User: The target is the bacterial medium/long-chain acyl-CoA thioesterase YigI.

Target sequence: MAIEIEVVREIMQMVIPFNRFLGFELTDLKPGFARMEVPFRDEFIGDPVRPALHGGVISALIDTCGGAACWTEIEPADRVSTVDLRVDYLRPGRKHRLVAEGRVIRIGNHVGVVDLTAFHSDSPSDLIACGKGVYNVRRSEG

Starting nanobody: QVQLVESGGGLVQVGGSLRLSCVVSGSYSIVYARGWYRQAPGKRREMVADIYFDGGIVYAGSVKGRFTISRDNAKKTSYLQMNNVKPEDTGVYYCRLLTYRTYWGQGTQVTVSS

Folding the sequences together gives this model.
């Protein structure tokens, strides 16, 4: 992994304003893999009648995690942006810490593909969501 | 390649003010943050203030309301305005540049005396 973990953590948690606002945490990073988490907040409720996590919060964490996973396989100055994101919402999210994990399937010259899952920290075998992210990789001229 | 040069350190009386400057030179691609860190004798280097590319600012609790970080992106410079300084502010102050890696200056001594 060419980029330092602590730099990625600072970028993913503090530099990106939306991630800082949401309280995203980068909790594991290794070649081809990223884990991101977010503590629960009342603002994350998507259904006020039968409370469940907003699908947008789930999608945001999953998308960001896939970008972080891609960054483990490219040069530090390369840039990653989402081209396509598919999220299958398998069951309602609870009022609890959400975890997303990303595993790189393939990194080409210009495209990265990541397998993505989300689950609660207390029930890792009970998937809340799964999906795939496709990311554009812009290589630095170097 | 990348060089960070601090200036403005020195001796200051308790309750006084001091302004630190940091100029960055050399070639780098993206600046994610500029910051100031400090190290007192026998202690670990600690964050004093960071200013992120979007203008978001984070201060250490011990300096909130007394210190102000600012920047001039055109001049590749960051500033730390230190007001109402206390003896515990004594230490070596390092400027920091965050790109895809972290760069540090050589440090400038600040000594608070009564």
């Amino acid at each position: 992994m060419a980029i330092e973990i602590e730099v990625v953590r600072e970028i993913m948690q503090m530099v990106i304003p939306f991630n800082r606002f949401l309280g995203f945490e980068l909790t594991d990073l290794k070649p081809g893999f990223a884990r991101m988490e977010v503590p629960f907040r009342d603002e994350f409720i998507g259904d006020p009648v039968r409370p469940a996590l907003h699908g947008g919060v789930i999608s945001a964490l999953i998308d960001t995690c896939g970008g972080a996973a891609c960054w483990t396989e490219i040069e530090p100055a390369d840039r990653v942006s989402t081209v396509d994101l598919r999220v299958d919402y398998l069951r309602p999210g609870r009022k609890h810490r959400l975890v997303a994990e990303g595993r790189v399937i393939r990194i080409g010259n210009h495209v990265g593909v990541v397998d993505l899952t989300a689950f609660h920290s207390d029930s890792p075998s009970d998937l809340i969501a799964c999906g795939k992210g496709v990311y554009n990789v812009r290589r630095s001229e170097g | 390649q990348v060089q960070l040069v601090e200036s403005g350190g020195g001796l200051v009386q308790v309750g006084g003010s001091l302004r630190l400057s940091c100029v960055v030179s050399g070639s780098y691609s993206i600046v994610y943050a500029r910051g100031w860190y400090r190290q007192a004798p026998g202690k670990r280097r600690e964050m004093v203030a960071d200013i992120y590319f979007d203008g978001g600012i984070v201060y250490a609790g011990s300096v909130k309301g007394r210190f102000t970080i600012s920047r001039d992106n055109a001049k590749k410079t960051s500033y730390l305005q230190m007001n109402n300084v206390k003896p515990e502010d004594t230490g070596v102050y390092y400027c920091r540049l965050l790109t895809y890696r972290t760069y540090w200056g050589q440090g400038t001594q600040v000594t608070v005396s009564s």

All structures and binding effects here are computational predictions, not experimental measurements.

The first step changes the binder by I57->E and Y100->F, numbering sequentially along each chain. What happens?

Expert: Predicted affinity rises, and this design becomes the running best. In CDR3, F100 keeps the tyrosine's packing against target P76 and A77 and also reaches target I3, a nonpolar setting that may suit a plain ring. Position 57 in CDR2 has no lasting contact either way. Elsewhere, binder Y52 gains packing against target E10, while binder F53 leaves target V15 and P17. Neither change can be credited alone.

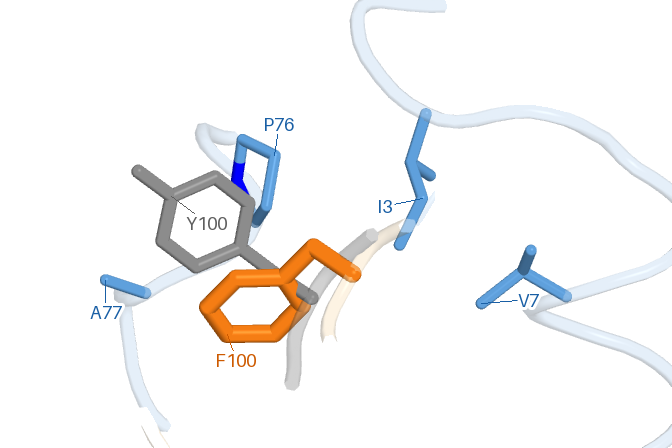
Y100->F near target I3, V7, P76 and A77, with the old side chain gray, the new one orange and target residues blue. Here and below, any dashes link polar atoms that lie close in one sampled model; the text follows the consensus of the predictions, so the two can differ.

User: What does G56->D do in CDR2?

Expert: It is predicted to bind worse, so G56 stays. The glycine only grazes target R20, whereas aspartate lies against it and forms a salt bridge. Binder F53 regains target V15 and P17, while binder D54 loses its packing against P17. These mostly favorable-looking contacts do not explain the decline.

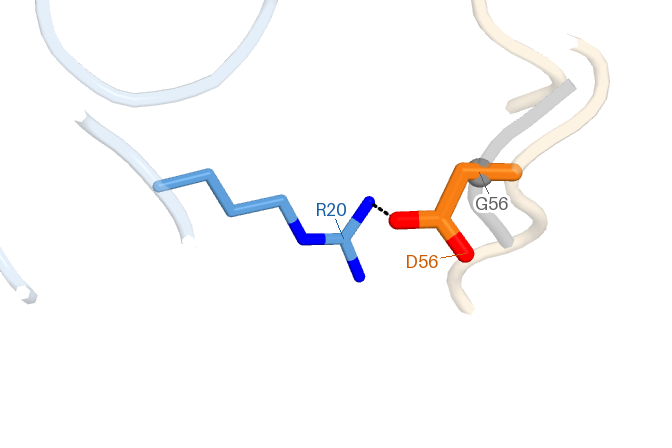
G56->D beside target R20.

User: How about F100->V with R101->Y?

Expert: Predicted affinity is about level, and the running best stands. The smaller V100 holds target P76 and A77 but loses I3. Next door in CDR3, R101 only brushes target V7, while Y101 rests against target P76. The loss and gain may offset each other.

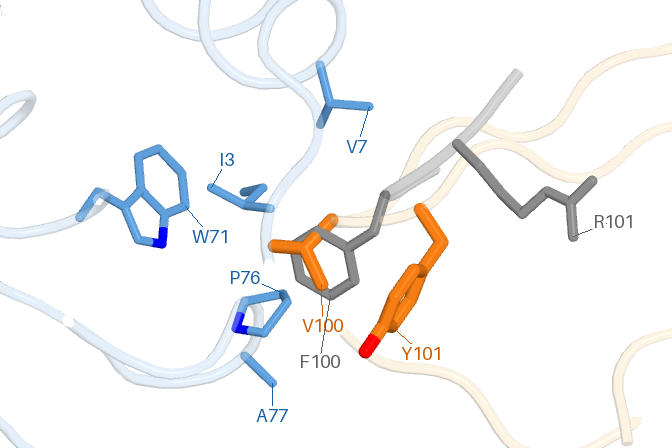
F100->V and R101->Y with target I3, V7, W71, P76 and A77.

User: And Y52->F with T99->I?

Expert: Predicted affinity falls sharply, and neither change is kept. In CDR2, F52 still covers target M14 and V15, but it lacks the hydroxyl that hydrogen-bonds to target E10 and stops packing against that residue too. Binder position 99 loses only a faint touch on target V7. The lost E10 contacts are the likelier cause, though the pair does not isolate them.

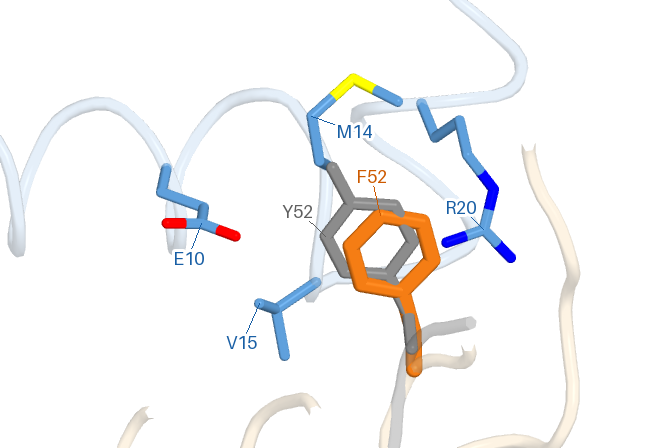
Y52->F among target E10, M14, V15 and R20.

User: What if Y52->F comes with R96->G?

Expert: This design is predicted to bind far worse and is dropped. In the running best, Y52 and the CDR3 residue R96 both engage target E10, through a hydrogen bond and a salt bridge respectively. The changes remove both groups involved, plausibly costing the binder an anchor. The variant cannot be placed reliably, so its contacts are unknown.

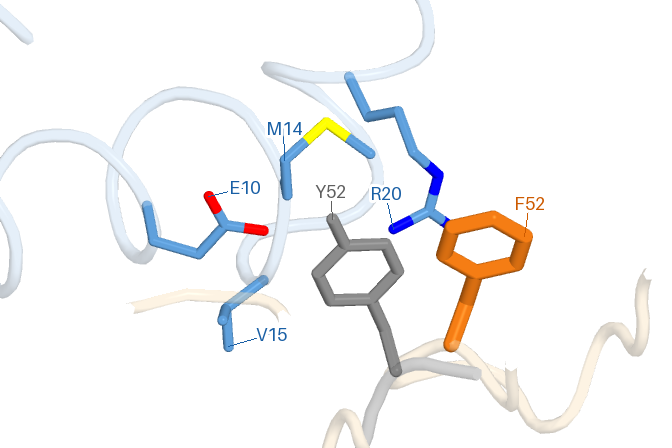
Y52->F, shown with target E10, M14, V15 and R20.

User: What comes of Y52->T with R96->S?

Expert: Predicted affinity falls steeply, leaving the running best in place. No dependable binding arrangement emerges. Both new side chains have hydroxyls, but they are probably too short to reach target E10 as Y52 and R96 do, and threonine has no ring to lay over target M14 and V15.

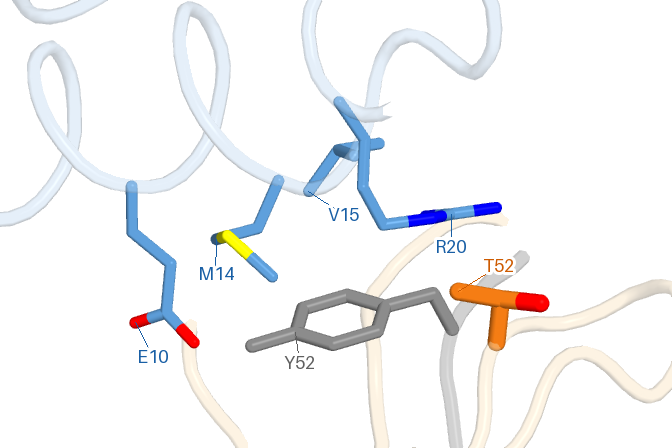
Y52->T, overlaid on the earlier design's pose, with target E10, M14, V15 and R20.

User: What about T102->A in CDR3?

Expert: The variant is predicted to bind worse, so T102 remains. Threonine makes glancing contact with target V7, and alanine makes none that persists. So small a difference hardly explains the result, although threonine might help shape the loop.

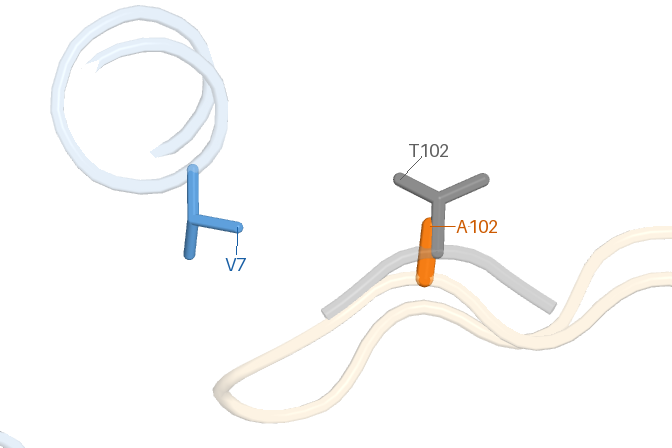
T102->A near target V7.

User: How does R96->E with T102->V fare?

Expert: There is a large fall in predicted affinity, and the pair is discarded. Glutamate replaces the positive partner of target E10 with a negative charge, and binder D50 already lies close to E10, so repulsion is a reasonable inference. T102 only skims target V7 beforehand. Without a trustworthy pose, neither new residue's contacts can be described.

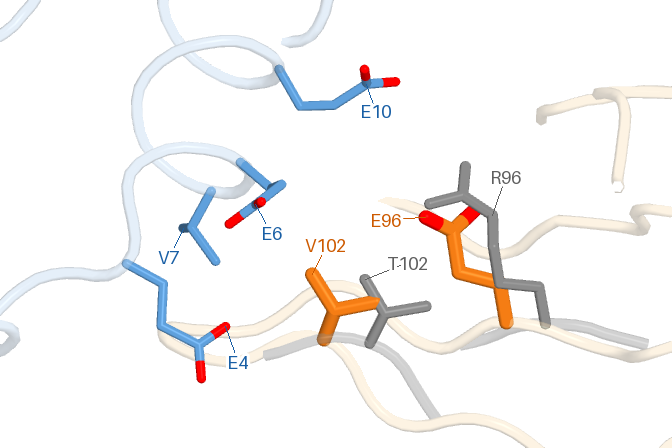
R96->E and T102->V with target E4, E6, V7 and E10.

User: What happens with G56->Y?

Expert: Predicted affinity rises greatly, making this the running best. Where glycine scarcely reaches target R20, tyrosine packs against both M14 and R20. A broad ring probably suits the methionine and the long arginine side chain better than glycine or the short, charged aspartate does. Binder F53 also recovers target V15 and P17, and binder F100 gains target W71, while binder D54 stops packing against P17.

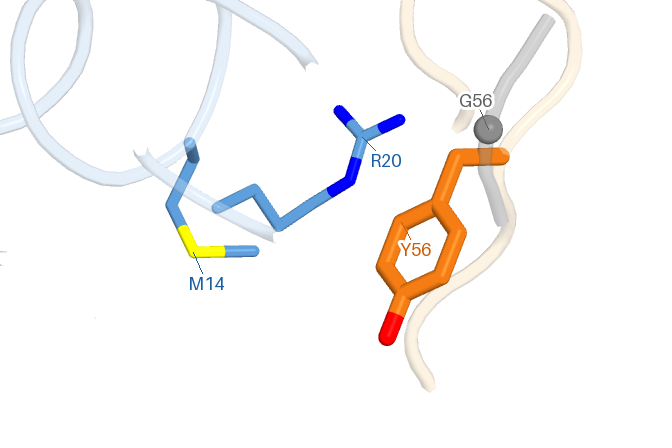
G56->Y beside target M14 and R20.

User: And Y32->L together with F53->W?

Expert: The pair is predicted to bind better, and both changes join the running best. In CDR1, L32 retains the tyrosine's contacts with target I11 and V15. In CDR2, W53 stays against target P17 and trades packing on V15 for a hydrogen bond to its backbone, which an indole NH can donate and phenylalanine cannot. Binder F100 exchanges target I3 for I11. The new bond may help, but the two changes' shares are unresolved.

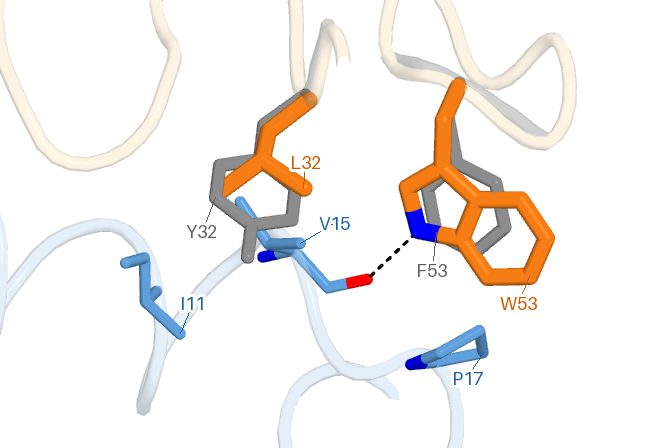
Y32->L and F53->W with target I11, V15 and P17.

User: What does L98->K do in CDR3?

Expert: Predicted affinity falls a long way, so L98 is retained. Like leucine, lysine lies against target V7 and E10, and it adds a salt bridge to E10, so the contacts alone do not account for the loss. Possibly, partly burying a charge costs more than the bridge returns, especially as binder R96 already pairs with E10.

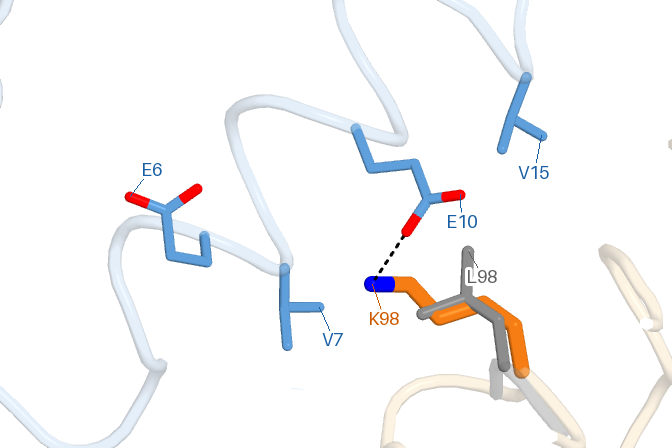
L98->K with target E6, V7, E10 and V15.

User: How about L32->I with F100->R?

Expert: This is predicted to bind much worse and is set aside. I32 keeps target V15 but loses I11. F100 sits against target I11, W71, P76 and A77, whereas R100 merely brushes P76, A77 and R79. A charged side chain seems ill suited to that nonpolar patch, though isoleucine's different branching may also contribute.

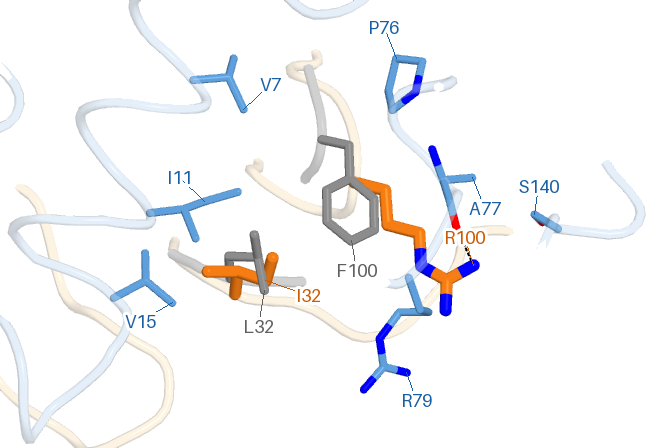
L32->I and F100->R with target residues including I11, V15, P76, A77 and R79.

User: What follows from D54->W with F100->K?

Expert: Predicted affinity falls heavily, and the running best holds. In CDR2, W54 gives up the salt bridge to target R20 and lies against target R79. K100 leaves the nonpolar patch, its backbone hydrogen-bonding to that of target E4. The whole binder shifts: its L32 moves from target I11 and V15 to P76 and A77, its I30 meets A77, and its Y52 loses packing against target E10. The new contacts apparently fail to replace the old.

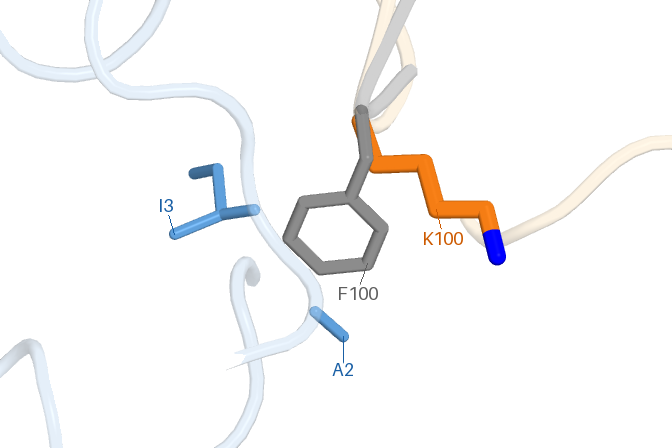
F100->K near target A2 and I3, with the old binder overlaid on the new pose.

User: And D54->A with T99->S?

Expert: The design is predicted to bind worse, so neither is carried forward. A54 cannot form the salt bridge to target R20 and only grazes target P17. S99 loses the threonine's light touches on target V7 and I11, and binder W53 loses its hydrogen bond to target V15. D54 may help position CDR2, although its effect is not isolated.

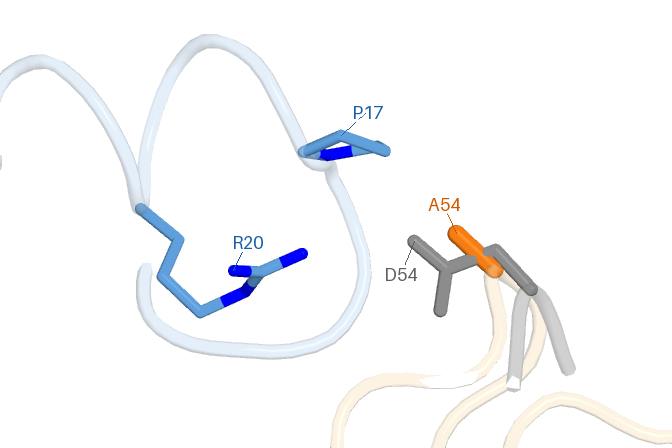
D54->A near target P17 and R20.

User: What about Y52->Q with Y56->E?

Expert: Predicted affinity falls far below the running best, which keeps both tyrosines. Together their rings cover target E10, M14, V15 and R20, with Y52 hydrogen-bonding to E10. Flexible polar side chains probably cannot replace that surface, but the variant's placement is too uncertain to assign contacts.

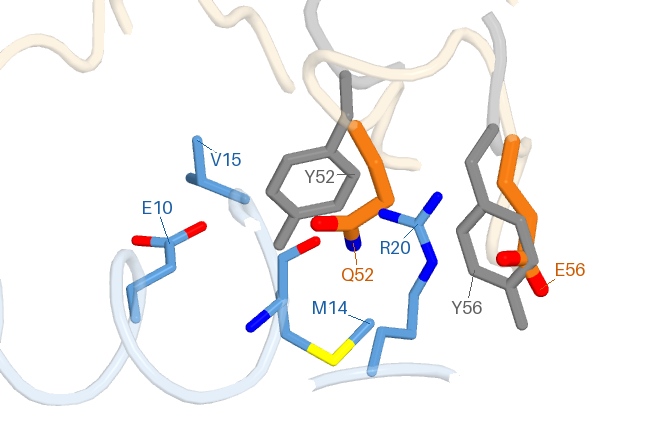
Y52->Q and Y56->E, overlaid on the earlier design's pose, with target E10, M14, V15 and R20.

User: What does F100->Y do on its own?

Expert: Predicted affinity is essentially unchanged, and F100 stays. Both rings contact target I11, W71, P76 and A77, so the hydroxyl appears to matter little here. That cautions against attributing the first step's gain to Y100->F alone.

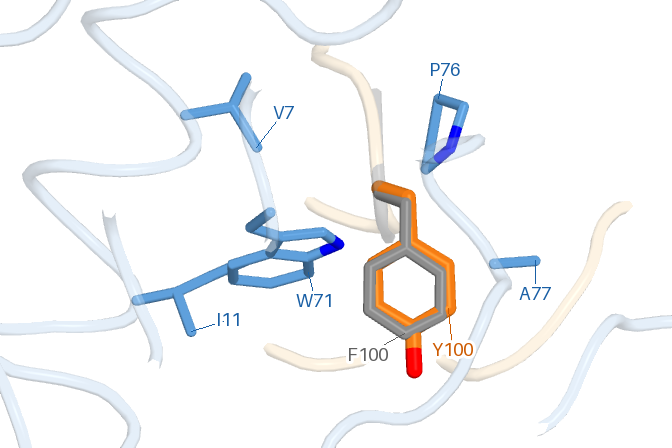
F100->Y with target V7, I11, W71, P76 and A77.

User: How does D54->G with F100->N turn out?

Expert: It is predicted to bind far worse and is not adopted. G54 loses the salt bridge to target R20, and the small, polar N100 retains only P76 of the target's nonpolar patch. As in the A54 variant, binder W53 loses its bond to the target V15 backbone. Weakening two parts of the interface at once may explain the size of the drop.

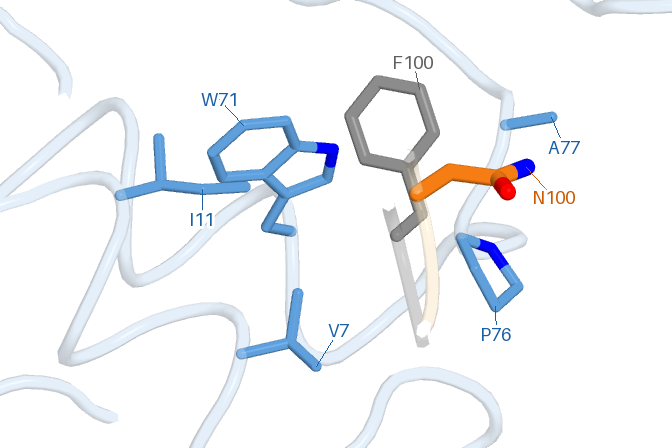
F100->N with target V7, I11, W71, P76 and A77.

User: And F100->I with T102->V?

Expert: Predicted affinity holds roughly steady, so the running best is unchanged. I100 keeps target P76 and A77 while losing I11 and W71, and V102 skims target V7 just as threonine does. This suggests that position 100 can manage without a ring if it stays hydrophobic.

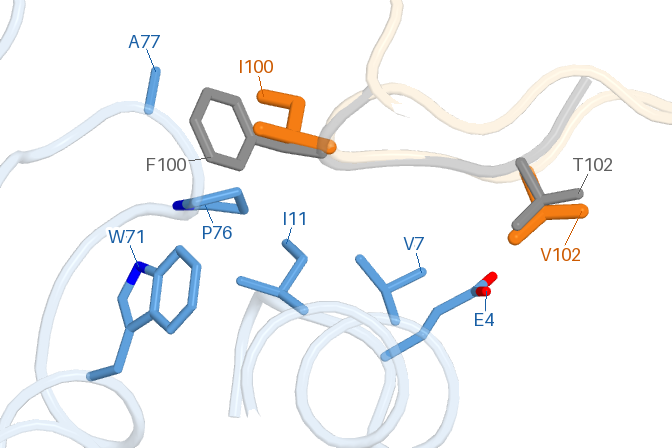
F100->I and T102->V with target E4, V7, I11, W71, P76 and A77.

User: Which design is best overall, and what does this target want from a binder?

Expert: The best carries Y32->L, F53->W, G56->Y, I57->E and Y100->F. It is predicted to bind far better than the starting nanobody, and its interface is modelled with confidence.

Final sequence: QVQLVESGGGLVQVGGSLRLSCVVSGSYSIVLARGWYRQAPGKRREMVADIYWDGYEVYAGSVKGRFTISRDNAKKTSYLQMNNVKPEDTGVYYCRLLTFRTYWGQGTQVTVSS

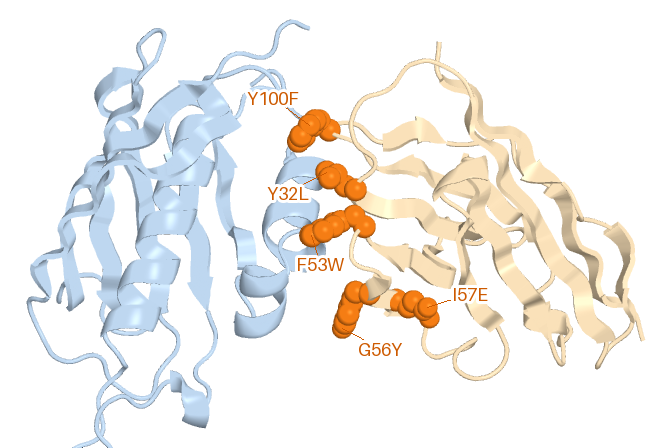
The final complex, with the target pale blue, the binder pale orange and side chains that differ from the start as orange spheres.

The predictions favor a binder that holds target E10 with a hydrogen bond from Y52 and a salt bridge from R96, then covers the neighboring helical surface with nonpolar and aromatic side chains. Every variant altering either residue is predicted to bind far worse, though each carries two changes. The clearest single gain comes from tyrosine at binder position 56, against target M14 and R20.

Around that core, they favor leucine at 98 against target V7 and E10, leucine at 32 against target I11 and V15, tryptophan at 53 to reach the target V15 backbone and P17, and aspartate at 54 to pair with target R20. Binder position 100 suits a hydrophobic or aromatic side chain against the target loop at P76 and A77: phenylalanine and tyrosine are comparable, and valine and isoleucine are tolerated in the pairs tried.

The predictions disfavor lysine at 98, acidic residues at 56 or 96, alanine at 102, and the pairs that remove D54 or put arginine, lysine or asparagine at 100. An extra salt bridge is no guarantee on this surface, since G56->D and L98->K each add one and predicted affinity falls with both.